Researcher: The target is a universal stress protein from Gammaproteobacteria.

Target sequence: MQQYKHILFATDCSPLAPVVGAHALDMARRYGAKLSLVHVVEEVNISAGYELMPLLPELPDEAITREAQTALARLGEQLSVPEADRIVVTAISTKEGVIETAKERGVDLIIVGSHGRHGLALLLGSTANAVLHGAPCDVLAVRLPDAMREAGKP

Starting minibinder sequence: REIEVEVEEIPIDIKNGELEVKYEGKIYRAEDYFPSPNAPFHLPDLIDKETGFIYEKYPDGEIKVFKIN

Here is the predicted structure of the unmutated complex.
């Protein structure tokens, strides 16, 4: 019998994130598992500029991180996830940030969104596909119907 | 960009109320991992990382299993 103890919802904090988050919360409650949220802010590659201008304080990376923290806090409130379990990380790639967070926190299920199927093929975004292939644990792909994606547009 | 992940449907059997999957001469038995019926989606894809099996449960209780190619 598979028993999940720590579930990680990897989110982009998009307007549809609460829909996937509802699945994550349901799974956590079903198994009596801890629910954590992760959002990855990807680092800008500044290796050449870093040597000449190693740090630019209060530039786009800081503003982006604050926006991510605010968005994740709102989602965490909606999903009843404690502040200690709302994780914003910076990483070279989103997949690395998610996978390293899962390993560090002892996660045994990662939840991502998916676009459903095309014929017999499962449709994943490039980030979700990379997470699936690199994950150290099971993955739940939650489908976002086309009608819900359309409703998410301004 | 969307990526198509090719899968194949695998025949299943239910014995003594438990799911049984036969694949490449081996028998796999899975427990029920599915979200509750009250989840906002009825067809989540649970992917078992060790086997590459994908489990789908339909609202009528039908179960389908696929294998990532």

Modeller: All structures and effects on binding here are computed predictions, plausible guesses rather than measurements.

Researcher: Does the binder variant p.Glu4Arg + p.Glu56Arg show enhanced affinity over the starting design?

Modeller: No, predicted affinity is diminished, so the start remains the incumbent. There, binder Glu4 hydrogen-bonds to target His118, and binder Glu56 forms salt bridges with target Arg117 and Arg143. The variant cannot be placed reliably. Reversing charges beside this basic patch may cause repulsion, though neither mutation is isolated.

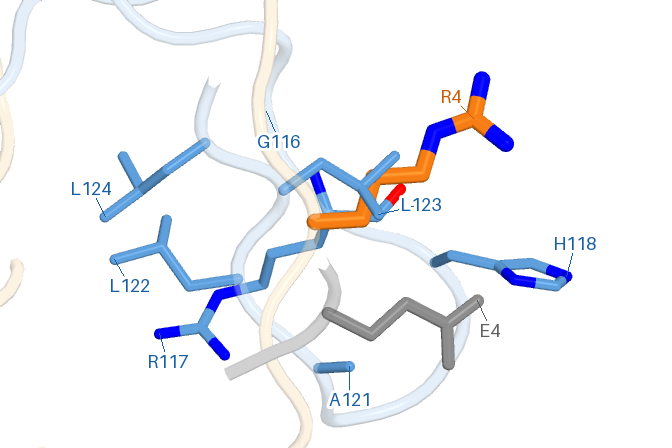
p.Glu4Arg overlaid on the earlier pose near target His118, Ala121 and Leu123, with the old side chain gray, the new one orange and target residues blue. Only one of the repeated predictions is pictured each time, with dashes for its possible hydrogen bonds; a bond that most other predictions lack is treated as absent in the text.

Researcher: What happens to binding with p.Phe34Tyr + p.Lys49Ile?

Modeller: It likely goes down. Binder Phe34 makes a backbone hydrogen bond to target Arg30, while binder Lys49 bonds to the target backbone at His133 and Ala135. Isoleucine's side chain cannot donate such bonds, a possible cause, but the variant's position is uncertain.

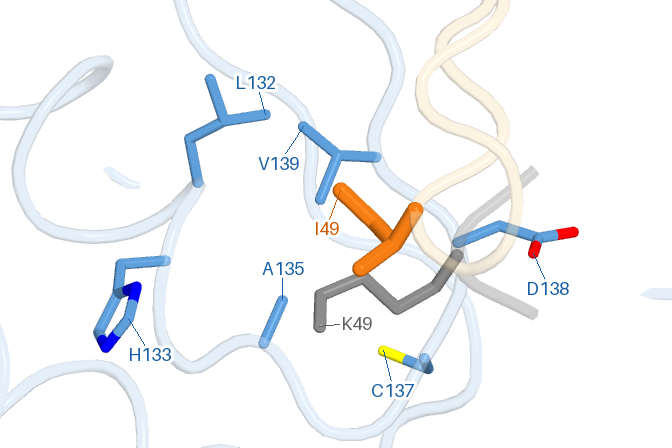
p.Lys49Ile beside target His133, Ala135, Cys137 and Asp138.

Researcher: Does p.Ile47Tyr + p.Phe66Trp reduce the binder's hold on the target?

Modeller: No, the predicted hold is about the same, and the incumbent stays. Binder Tyr47 keeps isoleucine's contact with target Leu132 and backbone pairing with Val139. Binder residue 66 trades target Arg117 and Leu120 for Ala121 and Leu122. As the pose shifts, binder Asp45 gains contacts while Glu2 and Ile3 lose some, perhaps balancing out.

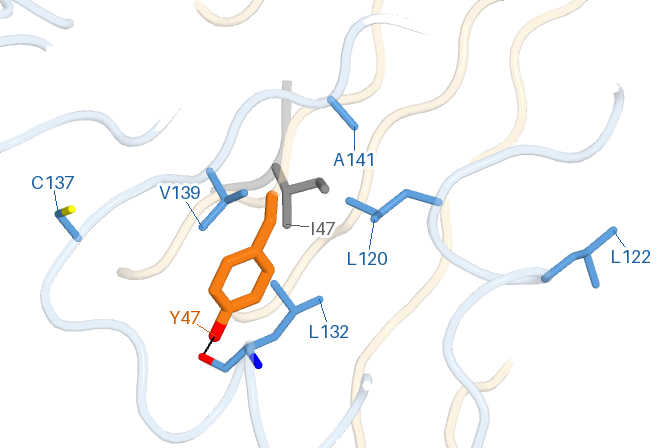
p.Ile47Tyr beside target Leu132 and Val139.

Researcher: Claim: p.Glu2Leu + p.Glu4Gly gives a better binder than the incumbent. Agree or disagree?

Modeller: Disagree; it is predicted to bind worse. In the incumbent, binder Glu2 and Glu4 hydrogen-bond to target His115 and His118, respectively. Neither replacement has a polar side chain, and glycine may loosen the loop, but no dependable pose confirms this.

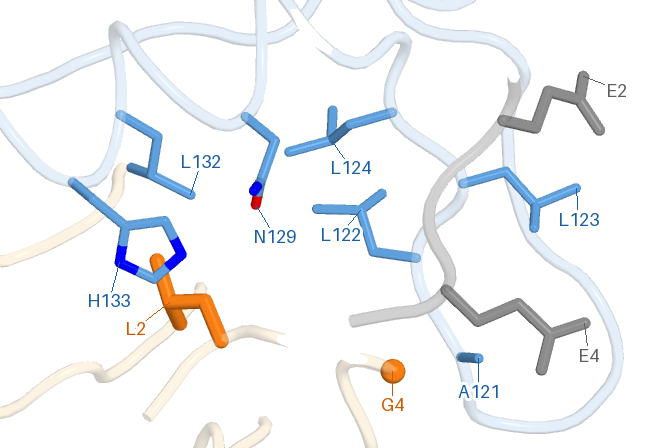
p.Glu2Leu + p.Glu4Gly overlaid on the earlier pose, with target Ala121 through Leu124.

Researcher: Does p.Phe34Trp + p.Leu46Ala make a better or a worse binder?

Modeller: A worse one, by prediction, with its placement unresolved. Binder Leu46 normally rests against target Leu140, so alanine probably gives up hydrophobic contact. The bulkier binder Trp34 could also disturb the loop beside target Arg30.

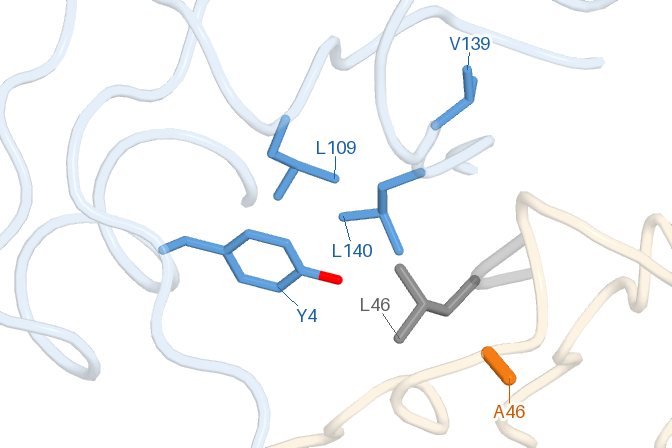
p.Leu46Ala overlaid on the earlier pose near target Leu109 and Leu140.

Researcher: Does p.Glu2Leu + p.Glu31Tyr compromise recognition of the target?

Modeller: Yes, modelled recognition is compromised. Binder Glu2 again loses the side chain that bonds to target His115, and binder Glu31, which lies against target Met1, becomes aromatic. The new contacts are unclear. Both steps containing p.Glu2Leu fare worse, but each includes another mutation.

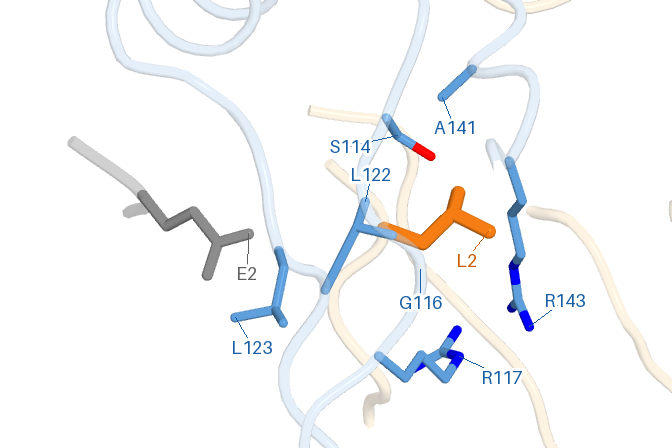
p.Glu2Leu overlaid on the earlier pose, with target Ser114, Gly116 and Arg117.

Researcher: Does p.Asp32Phe + p.Ile68Leu show enhanced affinity over the incumbent?

Modeller: Yes, predicted affinity is enhanced, and both mutations carry forward. Binder Asp32 has no lasting partner, whereas Phe32 lies against target Gln2. Nearby, binder Glu31 gains backbone pairing with that glutamine, and binder Tyr33 meets target Arg30. Binder residue 68 loses a faint contact with target Leu132, and the salt bridge from binder Asp45 to target Arg143 also goes. The ring may help seat the loop against the target's N-terminus, although its effect is not isolated.

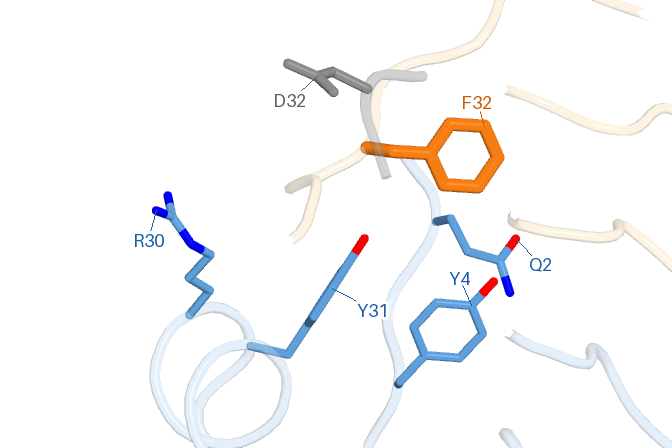
p.Asp32Phe beside target Gln2, Tyr4, Arg30 and Tyr31.

Researcher: What happens to binding with p.Ile47Leu + p.Glu56Leu?

Modeller: It likely falls sharply. Binder Ile47 sits against target Leu132 and Val139, and binder Glu56 forms a salt bridge with target Arg117. The mutations remove that charge and exchange a strand-favoring, beta-branched side chain for another shape. Either could matter; the variant has no trustworthy pose to tell us.

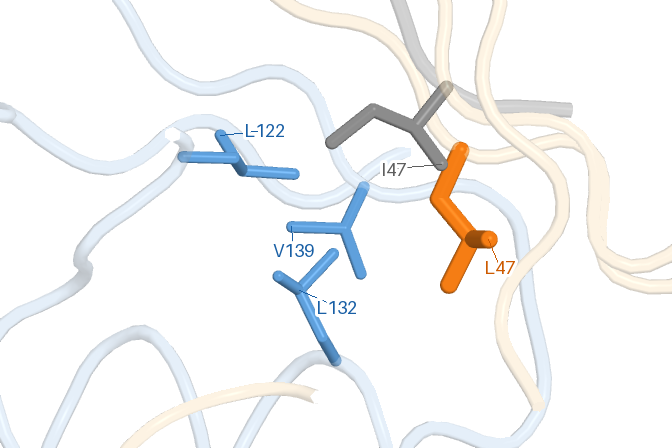
p.Ile47Leu beside target Leu122, Leu132 and Val139.

Researcher: Does p.Pro44Ala + p.Asp45Ile loosen the binder's hold?

Modeller: No, the predicted hold becomes firmer, making this the incumbent. Binder Pro44 contacts target Leu140 and Val142, while Ala44 only grazes target Leu140 and Ala141. Binder Ile45 keeps aspartate's backbone pairing with target Ala141. The pose shifts: binder Phe34 reaches target Met27 and Leu140, and binder Ser36 bonds to target His23, while binder Glu2 and Ile3 lose bonds to target His115 and Leu124. Both new residues generally suit a strand better than the old ones, which may allow this reseating.

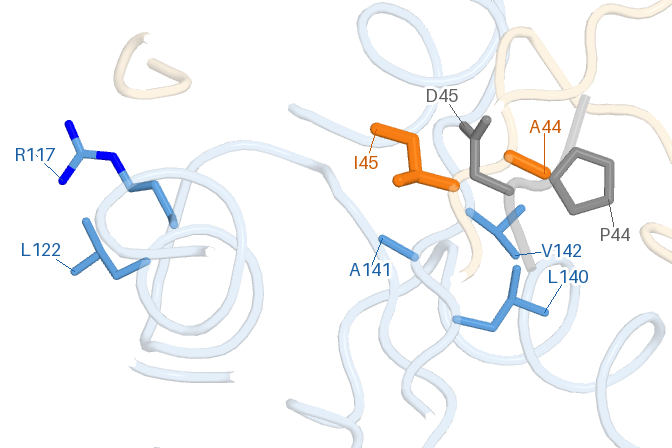
p.Pro44Ala + p.Asp45Ile beside target Leu140, Ala141 and Val142.

Researcher: Claim: p.Asn16Leu + p.Ala39Asp binds better than the incumbent. Agree or disagree?

Modeller: Disagree; expected binding is worse. Binder residue 16 has no stable target contact either way. Binder Ala39 touches target His23 and bonds to it through its backbone, whereas Asp39 does neither. Binder Phe41 gains hydrophobic contacts, but Phe34 and Ser36 lose contacts on the target helix bearing His23. A carboxylate may be poorly accommodated there.

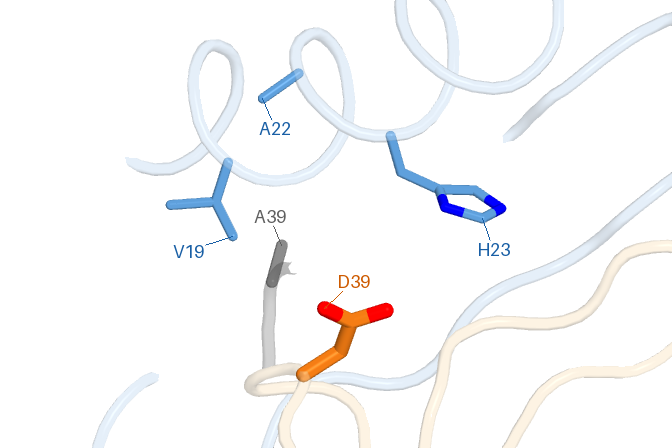
p.Ala39Asp beside target Val19, Ala22 and His23.

Researcher: Is the binder better or worse with p.Ala44Gly + p.Glu50Asp?

Modeller: Far worse, the prediction says. Before and after, binder residue 44 brushes target Leu140 and Ala141, and binder residue 50 brushes target Asp138, so local contacts explain little. The pose shifts, however, separating binder Phe34 from target Met27 and breaking binder Ser36's bond to target His23. Glycine's flexibility might destabilize the strand.

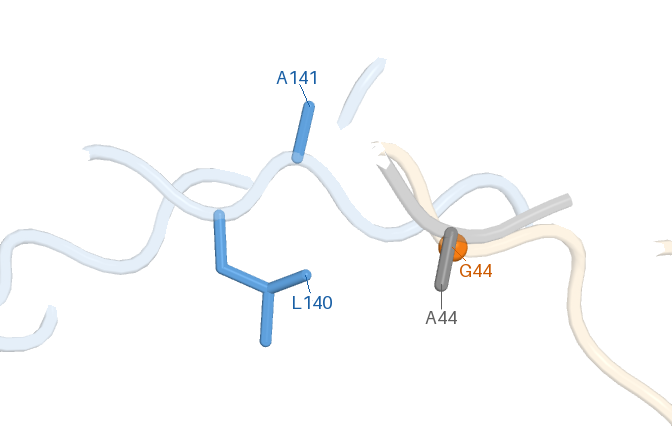
p.Ala44Gly beside target Leu140 and Ala141.

Researcher: Does p.Ala39Trp + p.Glu50Asn compromise recognition?

Modeller: Yes, severely in the prediction. Binder Trp39 touches target His23 and adds Val142, but the backbone bonds from binder residues 36, 39 and 40 to that histidine disappear. Binder Asn50, like glutamate, only skims target Asp138. The large ring may crowd the loop, though losing binder Glu50 could also contribute, as in the previous step.

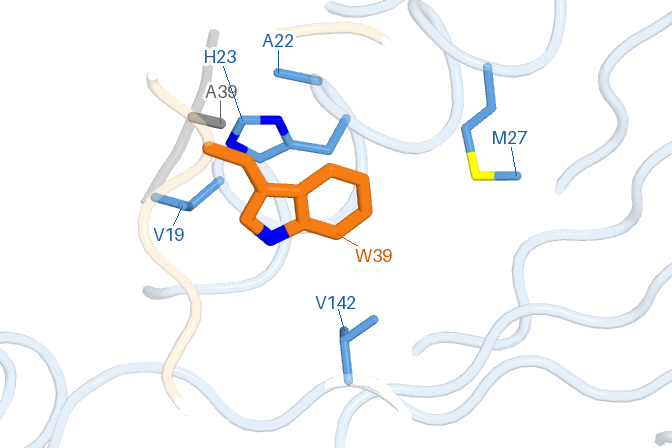
p.Ala39Trp beside target His23, Met27 and Val142.

Researcher: Does p.Glu31Gln + p.His42Glu enhance affinity over the incumbent?

Modeller: Yes, computed affinity is enhanced, and both mutations are kept. Binder Glu42 retains histidine's backbone pairing with target Arg143, adds a salt bridge to it and touches target Pro145. That attraction plausibly outweighs the nearby negative charge of target Asp146. Binder Gln31 stays against target Met1 and restores backbone pairing with Gln2, so either mutation may contribute.

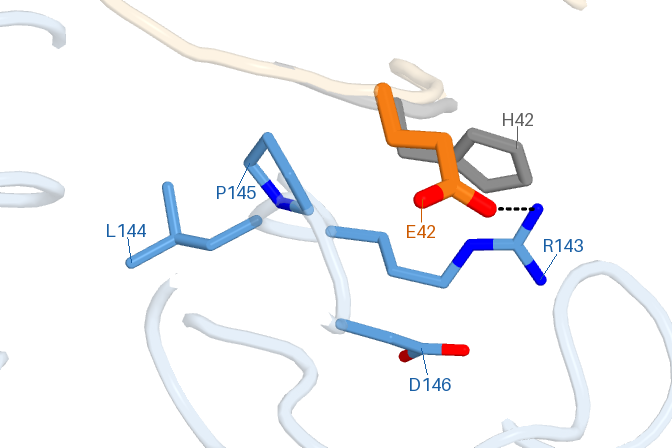
p.His42Glu beside target Arg143, Pro145 and Asp146.

Researcher: What happens to binding with p.Pro40Asp + p.Lys57Val?

Modeller: It likely drops. Binder Asp40 keeps proline's backbone bond to target His23 and contact with Met148, but loses target Pro145. Binder residue 57 has no steady target partner in either form. Proline's rigid, nonpolar ring may suit this spot better than a charged group.

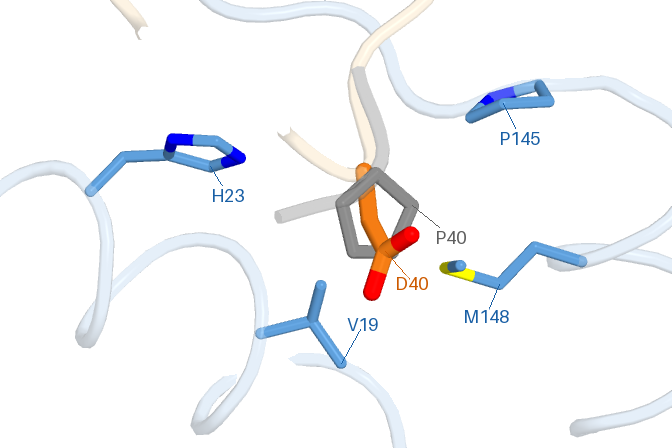
p.Pro40Asp beside target His23, Pro145 and Met148.

Researcher: Does p.Gln31Arg + p.Leu43Asp weaken the hold on the target?

Modeller: Yes, the modelled hold is greatly reduced. Binder Arg31 still touches target Met1 but loses the backbone pairing with Gln2. Binder Asp43 keeps leucine's contacts with target Arg143 and adds His118, yet forms no salt bridge. Contacts elsewhere come and go without clearly explaining so large a drop; aspartate's poor fit to strands may contribute.

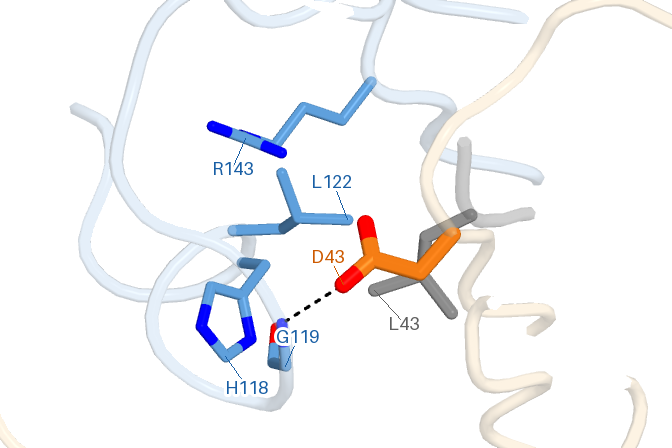
p.Leu43Asp beside target His118 and Arg143.

Researcher: Claim: p.Val5Leu + p.Glu56Trp binds better than the incumbent. Agree or disagree?

Modeller: Disagree; it is predicted to bind far worse. In the incumbent, binder Val5 has no steady partner and binder Glu56 only grazes target Leu120. Both replacements contact target Leu122, and the binder's N-terminus regains backbone pairing. However, binder Pro40 loses target His23 and Pro145, and binder Lys49 loses its bond to target Leu132. The added contacts may come at the expense of more useful ones.

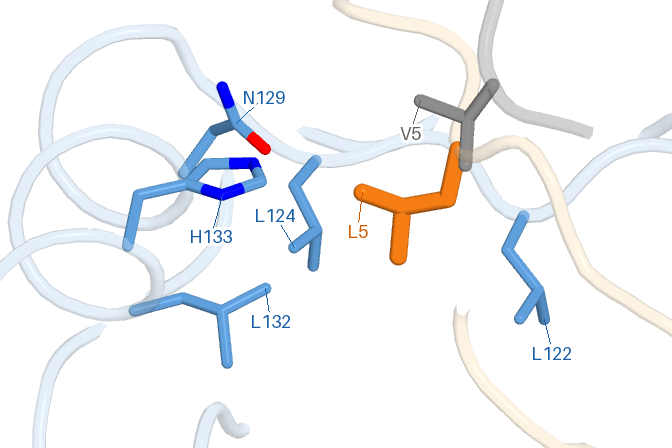
p.Val5Leu beside target Leu122 and Leu124.

Researcher: Does p.Ile45Glu + p.Glu56Lys make a better or a worse binder?

Modeller: Neither; predicted binding stays comparable, and the incumbent remains. Binder Glu45 gives up isoleucine's contacts with target Leu120 and Leu123 but keeps the backbone pairing with Ala141, suggesting the backbone matters more here. Binder Lys56 makes no lasting contact. The glutamate it replaces no longer forms a salt bridge with the target, which may explain why charge reversal is now tolerated.

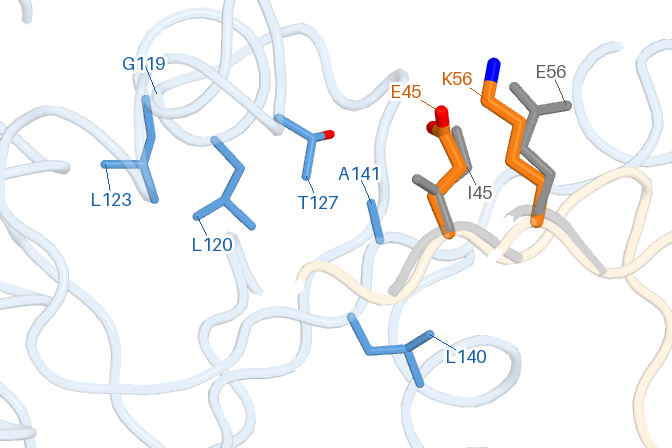
p.Ile45Glu + p.Glu56Lys beside target Leu120, Leu123 and Ala141.

Researcher: Which design is best overall?

Modeller: The one carrying p.Glu31Gln + p.Asp32Phe + p.His42Glu + p.Pro44Ala + p.Asp45Ile + p.Ile68Leu. It is predicted to bind far better than the start, with a confidently modelled interface.

Final sequence: REIEVEVEEIPIDIKNGELEVKYEGKIYRAQFYFPSPNAPFELAILIDKETGFIYEKYPDGEIKVFKLN

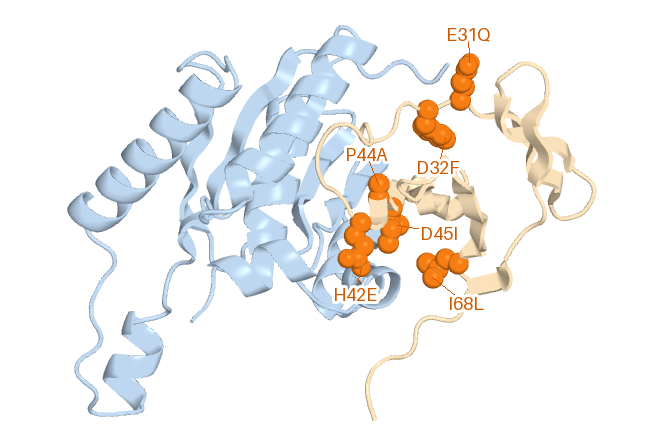
The whole final complex, with the target pale blue, the binder pale orange and side chains that differ from the start as orange spheres.

Researcher: What does this target want from a binder?

Modeller: The predictions favor a binder strand, through residues 42, 43, 45 and 47, pairing its backbone with target Arg143, Ala141 and Val139. Along it, they favor glutamate at 42 for target Arg143, leucine at 43, alanine at 44, and hydrophobic side chains at 46 and 47 for target Leu140 and Leu132. Binder position 45 appears to accept isoleucine or glutamate, and 47 isoleucine or tyrosine. Just beyond, binder Lys49 supplies hydrogen bonds to the target backbone.

They also favor a binder loop with Gln31 and aromatic Phe32 and Tyr33 against the target's N-terminus and its Arg30 and Tyr31. The nonpolar binder residues Pro35, Pro40 and Phe41 then gather around target His23.

They disfavor variants with glycine at binder position 44, aspartate at 39, 40 or 43, tryptophan at 39, or a shortened side chain at 46, as well as extra contacts at the binder's N-terminus gained at the cost of the main interface. Because the mutations come in pairs, each single-position preference remains an inference.